# Pairing with an exposed strand on an AsnC family protein

The edge of a β-sheet offers backbone hydrogen bonds, but water already satisfies them, so a binder must find something more in the side chains nearby. On this target, an AsnC family regulatory protein from Burkholderia, the strand lies beside a helix that mixes oily and charged residues. The problem is to fit both surfaces at once.

None of these binders has been made or assayed, and every structure and outcome here is a computed prediction.

Target sequence: MKLDETDLKILKILQENGRLSNAELADRVALSAAPCWKRLRRLEADGFISGYQAILDRRALGYEIVAFVNISLDSHTEKTCRAFEAGVMAMPEVVACHNTTGQHDYLVQIVAKNFDTFSSFVLNRLRSLPGVKELLSTISMRELKATSRLPAGELRITKQ

Starting minibinder, 94 residues: GGVLTIRVKMDFDNPKTGPSVDVFHLFPKHNPDAPAVKRLAKEILRFYIREADKAKRDAADGDPDKEKVEIKVDAESSDPEIRALIRELERRAQ

The two are predicted to dock like this:
Amino acid sequence: MKLDETDLKILKILQENGRLSNAELADRVALSAAPCWKRLRRLEADGFISGYQAILDRRALGYEIVAFVNISLDSHTEKTCRAFEAGVMAMPEVVACHNTTGQHDYLVQIVAKNFDTFSSFVLNRLRSLPGVKELLSTISMRELKATSRLPAGELRITKQ
Amino acid sequence: GGVLTIRVKMDFDNPKTGPSVDVFHLFPKHNPDAPAVKRLAKEILRFYIREADKAKRDAADGDPDKEKVEIKVDAESSDPEIRALIRELERRAQ
Repeated sequence: MKLDETDLKILKILQENGRLSNAELADRVALSAAPCWKRLRRLEADGFISGYQAILDRRALGYEIVAFVNISLDSHTEKTCRAFEAGVMAMPEVVACHNTTGQHDYLVQIVAKNFDTFSSFVLNRLRSLPGVKELLSTISMRELKATSRLPAGELRITKQ
Repeated sequence: GGVLTIRVKMDFDNPKTGPSVDVFHLFPKHNPDAPAVKRLAKEILRFYIREADKAKRDAADGDPDKEKVEIKVDAESSDPEIRALIRELERRAQ
């Protein structure tokens, strides 16, 4: 599963604009339409491109709160962790969840319309998840960088 | 440069999960006088004032099925309106 330089160019271009036509993409990578389309289908089939999404502006949609909650469980058994994780996976308010090293067990990222909604979610829903012992909430005061883009131009091809 | 720090801790007497603690920190390292920062601080304090009132009503009702809640506040502000809210919360959280 090796990516060549053209593959990396395609990935970089698509991270910036996923709505390019095949003709536009082919032109930018100096290919004709058919070979470009073939590469694109392979990148998708091989799983290097996992999907396409619109990037939404959270403030325009009224999501004024971005917050991070550190969570500690009272038990680290597989049963307790699975139950907690299943609960978090079902919560659309949670946009990221990580099992982390350090003093806490999980870090979740939450979006909410306002502080009341955020706080009610933490107190009534997160706190009620199986095994929760401690919650530590931190609100983002200013979001300086938020991107799902990978540094695809820095991916190194292992040249053979 | 003004000062603004808010730390709120809520201890719940929940027999299903044991005591749980929600620790909330607001430490604006930059521009604590910005209108958006002041609005958020007031929203936080007003929310916990309501929670403190609820905890007092629940305690006065004596319903053994309701969670006991203890609210602890460690907050400071150079803004007079925010200081007034901090004092109100401190009184209610006794």

The binder's second strand pairs with target L135 and S137 through V21, V23 and H25. Its first strand reaches target L123 and R127, while its first helix lies over target F115. Each mutant is built on and compared with the template, meaning the best design so far.

## The paired strand

What happens with M10R, P19Q and D22Y? Binder M10 and D22 both rest against target L123, while P19 has no steady partner.

Result: a predicted loss. The mutant cannot be placed reliably on the target, so contacts offer no explanation. A charge and a bulky ring may be awkward neighbors for the leucine.

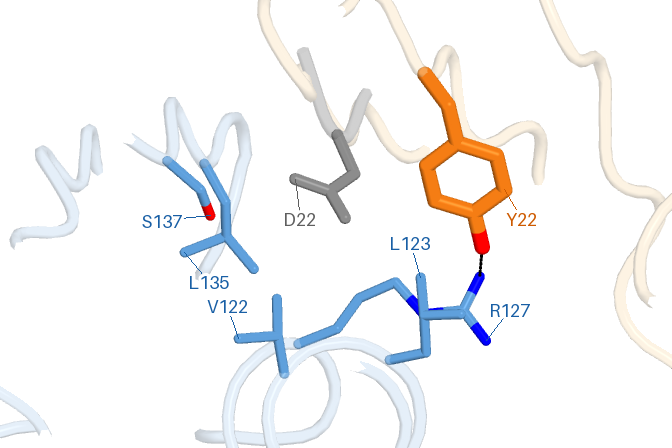
D22Y, with the old side chain in gray, the new one in orange, and target V122, L123, R127, L135 and S137 in blue. Throughout, dashed lines are the polar contacts of just the one model drawn; the text goes by what most predictions agree on, which may be fewer bonds.

How do V21M, D22A and L40I fare? Binder V21 pairs with the backbone of target L135, D22 touches L123, and L40, on the first helix, meets F115, I139 and M141.

Result: a large predicted gain, and this mutant becomes the template. M21 extends the backbone pairing to target K133 and leans on E134, A22 meets L135, and I40 keeps only M141. Binder S20 now hydrogen-bonds to target R127 and touches K133, while binder Y48 reaches F115. The longer pairing plausibly helps, though no mutation can be credited alone.

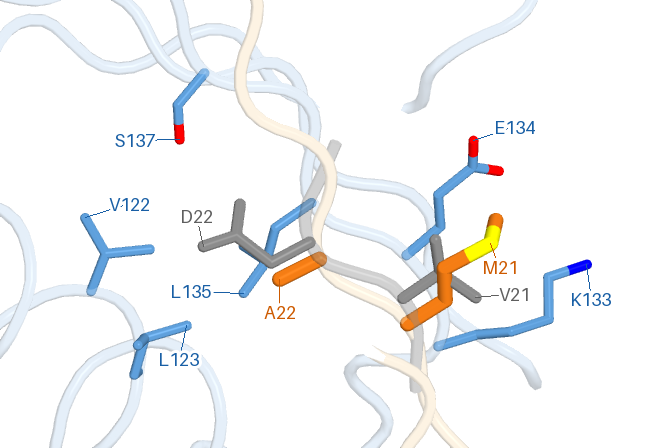
V21M and D22A beside target V122, L123, K133, E134, L135 and S137.

What about F12W, S20E, F24Y and F47V? Binder F12 covers target L123 and R127, and S20 meets R127 and K133. F24 lies against target F115, S137 and I139, while F47 spans F115, D116, S119 and L123.

Result: the modelled interface deteriorates sharply. No dependable binding arrangement emerges. Enlarging two rings while removing another may spoil the fit, but the cause is unresolved.

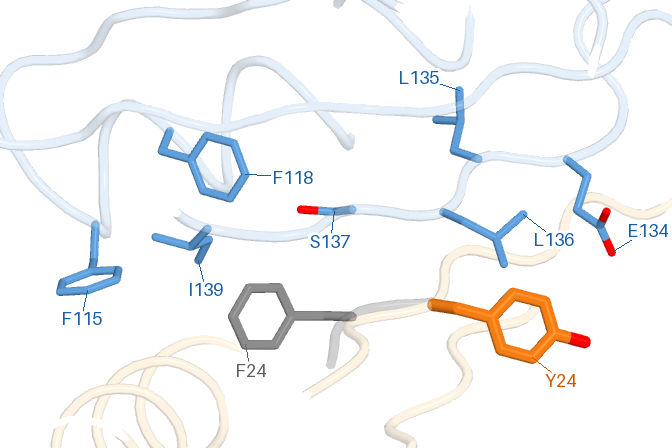
F24Y among target F115, F118, L135, S137 and I139.

Where do F12Y, A22I and F24S lead? In the template, F12 touches target L123 and R127, A22 touches L135, and F24 bridges the target's helix and strand.

Result: this mutant comes out far behind in the prediction. I22 reaches target V122, L123 and R127 as well as L135, but Y12 loses L123 and S24 only grazes S137. The added packing apparently cannot make up for these losses, with serine probably leaving a hollow where the ring sat.

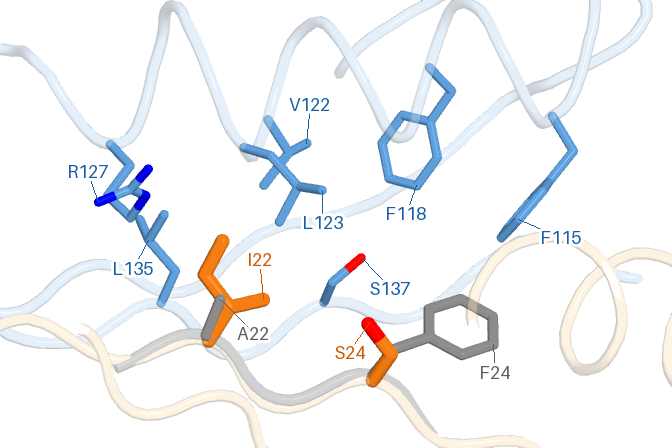
A22I and F24S with target F115, V122, L123, R127, L135 and S137.

## The target helix and the strand beside it

What is the effect of F12I, F47R and Y48R? Binder F12 sits on target L123 and R127. F47 and Y48 share target F115, with F47 also covering D116, S119 and L123.

Result: the combination is predicted to destabilize the complex greatly. R47 forms a salt bridge with target D116 and R48 hydrogen-bonds to S119, yet positions 12 and 47 both release L123, and binder F24 leaves F115. Exposed polar bonds compete with water and may be poor compensation for nonpolar packing.

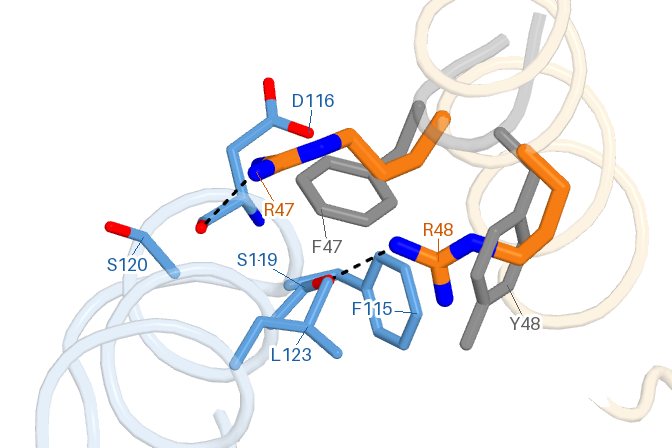
F47R and Y48R facing target F115, D116, S119, S120 and L123.

How does the strand respond to S20V, M21V and F24D? Binder S20 hydrogen-bonds to target R127, M21 leans on E134, and F24 contacts F115, S137 and I139.

Result: a large predicted loss. Backbone pairing survives, but V20 gives up the hydrogen bond despite reaching target V132, V21 loses E134, and D24 makes only glancing contact. A carboxylate in largely oily surroundings is a likely cost.

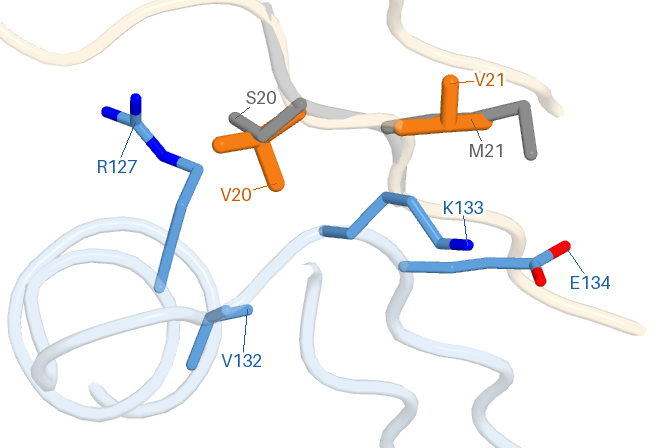
S20V and M21V alongside target R127, V132, K133 and E134.

What follows from M10W, M21I, L26D and E43Q? Binder M10 touches target L123, M21 touches E134, L26 rests on M141, and E43 just brushes F115.

Result: the prediction puts this mutant far behind. W10 and I21 keep their partners and Q43 stays peripheral, but D26 loses target M141. Binder F24 also shifts from target F115 and I139 toward F118, V122 and L123. Both the uncovered methionine and the displaced ring may contribute.

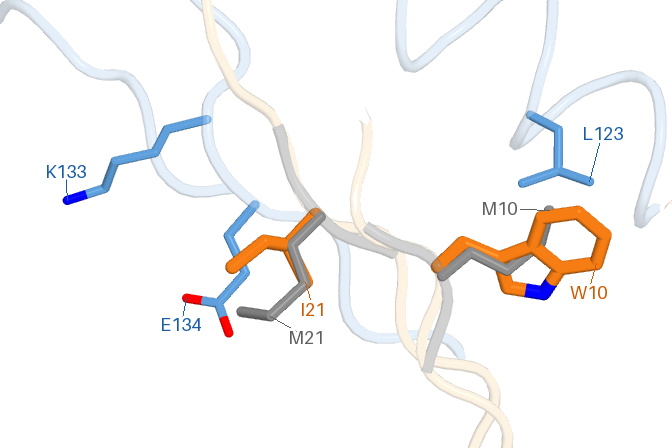
M21I and M10W near target L123, K133 and E134.

What do F12R, A22D and P32V do? Binder F12 lies on target L123 and R127, A22 meets L135, and the loop residue P32 makes no lasting contact.

Result: a steep predicted loss. The model settles on no trustworthy placement. One suspect is the new arginine, which could be repelled by target R127.

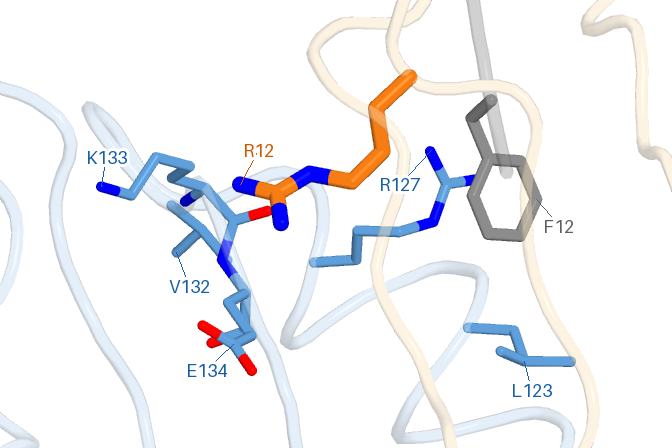
F12R, laid onto the template's pose, with target L123, R127, V132, K133 and E134.

## The binder's first helix

How do M21A, V23T, I40Y and F47N compare with the template? The side chains of binder M21 and V23 touch target E134 and L136, respectively. I40 meets target M141, and F47 spans the helix from F115 to L123.

Result: essentially no predicted change, so the template stays. A21 loses target E134 but keeps its backbone bonds, while T23 and Y40 retain their partners. N47 still touches target F115 and hydrogen-bonds to D116 and S119, and binder E51 picks up L123. These new contacts may offset the missing phenyl ring.

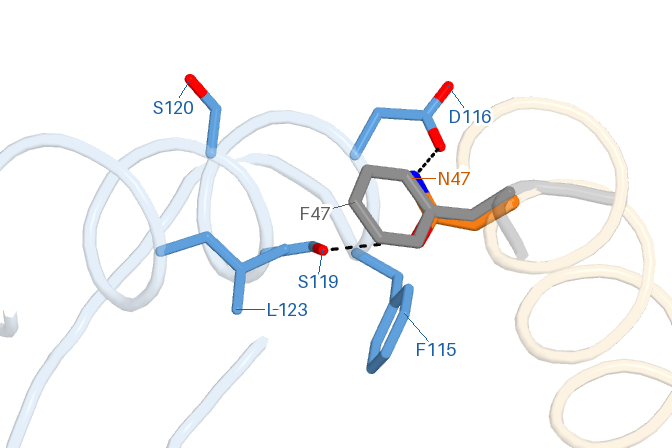
F47N opposite target F115, D116, S119, S120 and L123.

And M21V, I44F, R50F and E51I? Binder M21 touches target E134, I44 sits on F115, R50 forms a salt bridge with D116, and E51 skims L123.

Result: the modelled interface deteriorates. The salt bridge and the E134 contact vanish, and neither F50 nor I51 engages the target. F44 holds target F115, but binder F24 moves off F115 and I139, perhaps crowded by the new ring.

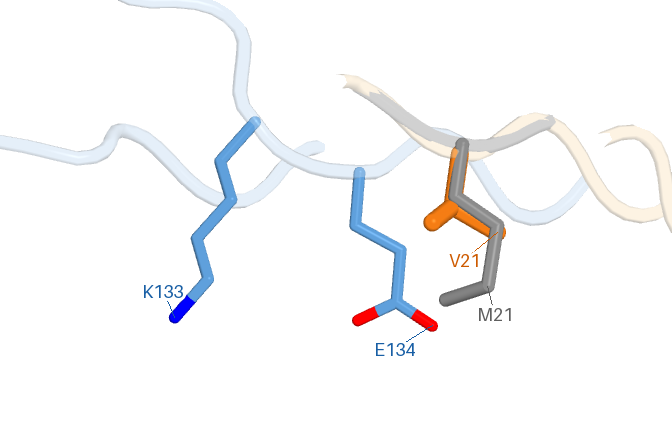
M21V next to target K133 and E134.

## Side chains across the binder's sheet

What comes of M10V, F12R, M21V and R83N? Binder M10 and F12 share target L123, F12 also covers R127, and M21 meets E134. R83, on the binder's second helix, has no regular target contact.

Result: these mutations are predicted to destabilize the complex severely. V21 keeps its contacts, but V10 no longer reaches target L123, binder Y48 loses F115, and R12 sits close to R127. Charge repulsion and thinner packing are the likely causes.

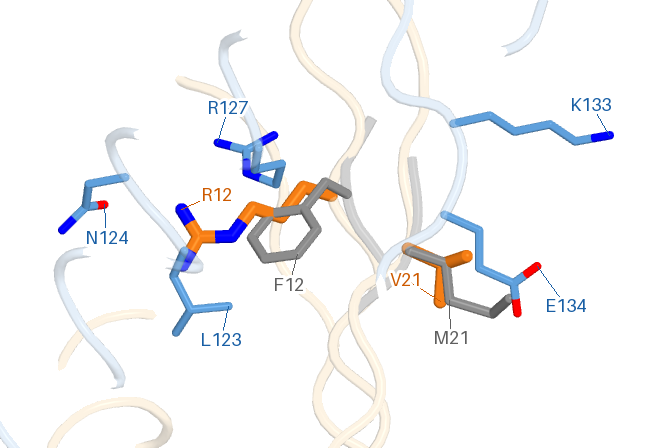
M21V and F12R with target L123, N124, R127, K133 and E134.

What changes with M21N, F24M and I40Y? Binder M21 lies on target E134, F24 on F115, S137 and I139, and I40 on M141.

Result: the prediction is about level, and the template is unchanged. N21 and M24 preserve those contacts and Y40 adds target I65 and I139, although binder S20 and Y48 lose some packing. Flexible, nonpolar methionine seems able to stand in for phenylalanine, at least in this company.

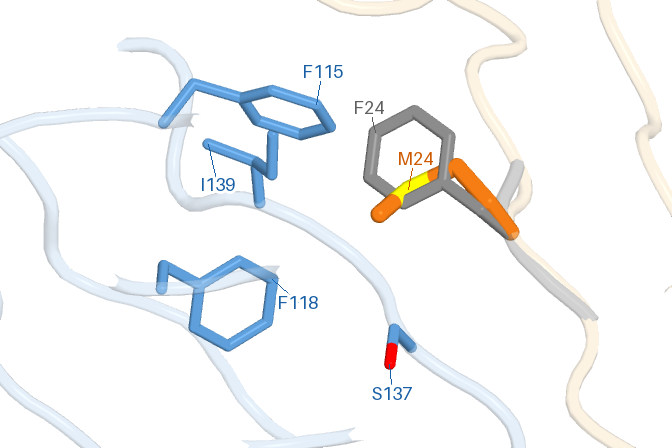
F24M amid target F115, F118, S137 and I139.

How does the interface take M10F, M21F and Y48F? The outgoing binder residues touch target L123, E134 and F115, respectively.

Result: a large predicted loss. F10 and F21 keep their partners, but F48 and binder F24 both leave target F115, and binder S20 loses its hold on R127. Extra bulk on the sheet, or the missing tyrosine hydroxyl, may alter how the binder sits.

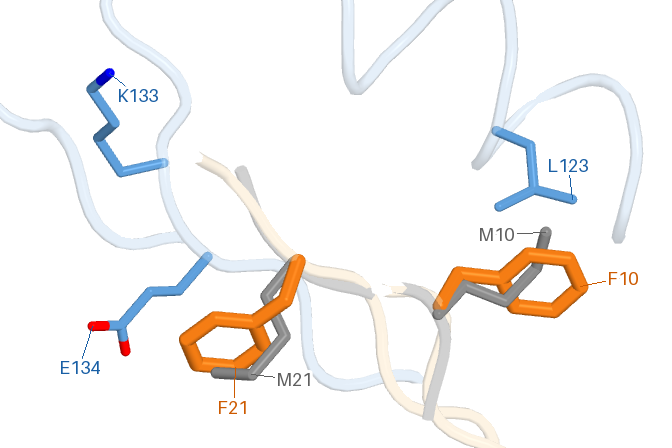
M21F and M10F beside target L123, K133 and E134.

## Along the strand toward target M141

Where do M21T, A22D, H25E and L26F land? In the template, these binder side chains touch target E134, L135, L136 and M141, in that order.

Result: this mutant comes out ahead in the prediction and becomes the template. F26 covers both I139 and M141 of the target, binder I40 gains I139, and F24 adds F118. T21 loses E134 but stays paired, E25 keeps the histidine's contacts, and the restored D22 returns to target L123. Fuller nonpolar packing is a plausible reason, although the mutations cannot be separated.

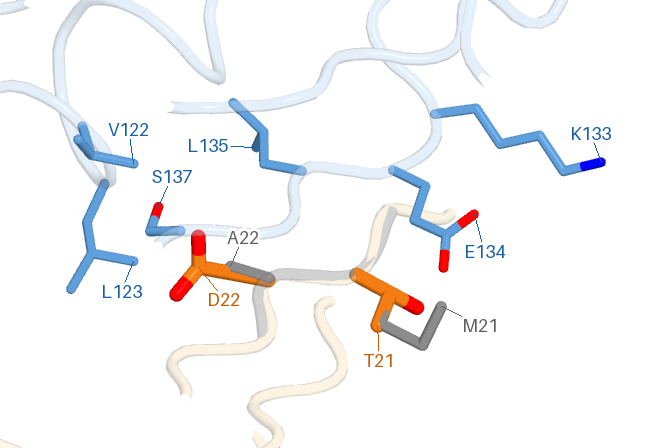
M21T and A22D with target V122, L123, K133, E134, L135 and S137.

What do F24V, F26W, Y48M and E67D bring? Binder F24 contacts target F115, F118, S137 and I139, and F26 covers I139 and M141. Y48 touches target F115, while E67, in a binder loop, forms a salt bridge with R127.

Result: the modelled interface deteriorates badly. With no reliable placement, there are no new contacts to interpret. Valine may be too small at 24, or tryptophan too large at 26.

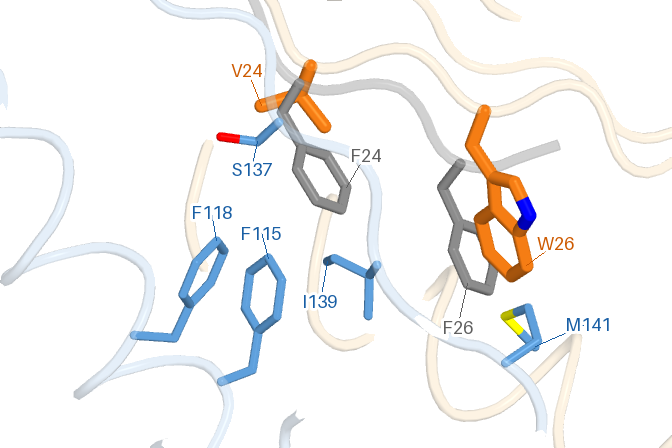
F24V and F26W near target F115, F118, S137, I139 and M141.

## The whole interface

The best design carries V21T, H25E, L26F and L40I relative to the start. It comes out far ahead of that design in the prediction, with a confidently modelled interface.

Final sequence: GGVLTIRVKMDFDNPKTGPSTDVFEFFPKHNPDAPAVKRIAKEILRFYIREADKAKRDAADGDPDKEKVEIKVDAESSDPEIRALIRELERRAQ

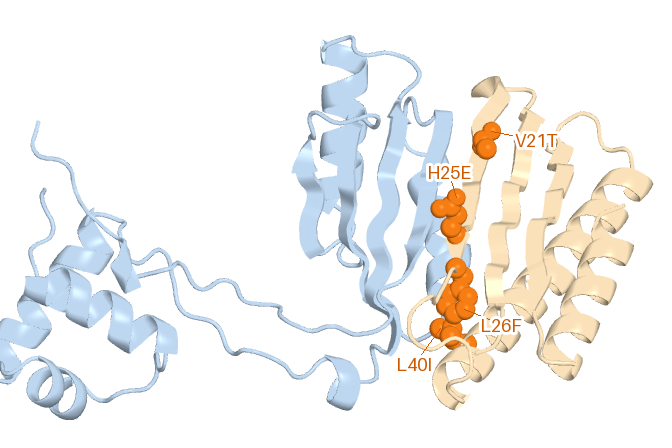
The final complex, with the target in pale blue, the binder in pale orange, and side chains that differ from the start as orange spheres.

The predictions favor a binder strand that pairs with target K133, L135 and S137 through positions 21, 23 and 25. These bonds use the backbone, which probably explains the latitude in side chains there. Beside them, the favored pattern is phenylalanine or methionine at binder 24, against target F115 and I139, and phenylalanine or leucine at 26, against M141.

On the target helix, the best models keep binder M10 and F12 over L123, and I44, F47 and Y48 around F115, though a hydrogen-bonding asparagine appears tolerable at 47. At the rim, binder S20 and E67 engage target R127, and binder R50 pairs with D116.

Since mutations always come in groups, the warnings are inferences. The predictions disfavor small or polar residues at binder 24, aspartate at 26, positive charge at 12, and changes that pull the side chain at 24 away from target F115.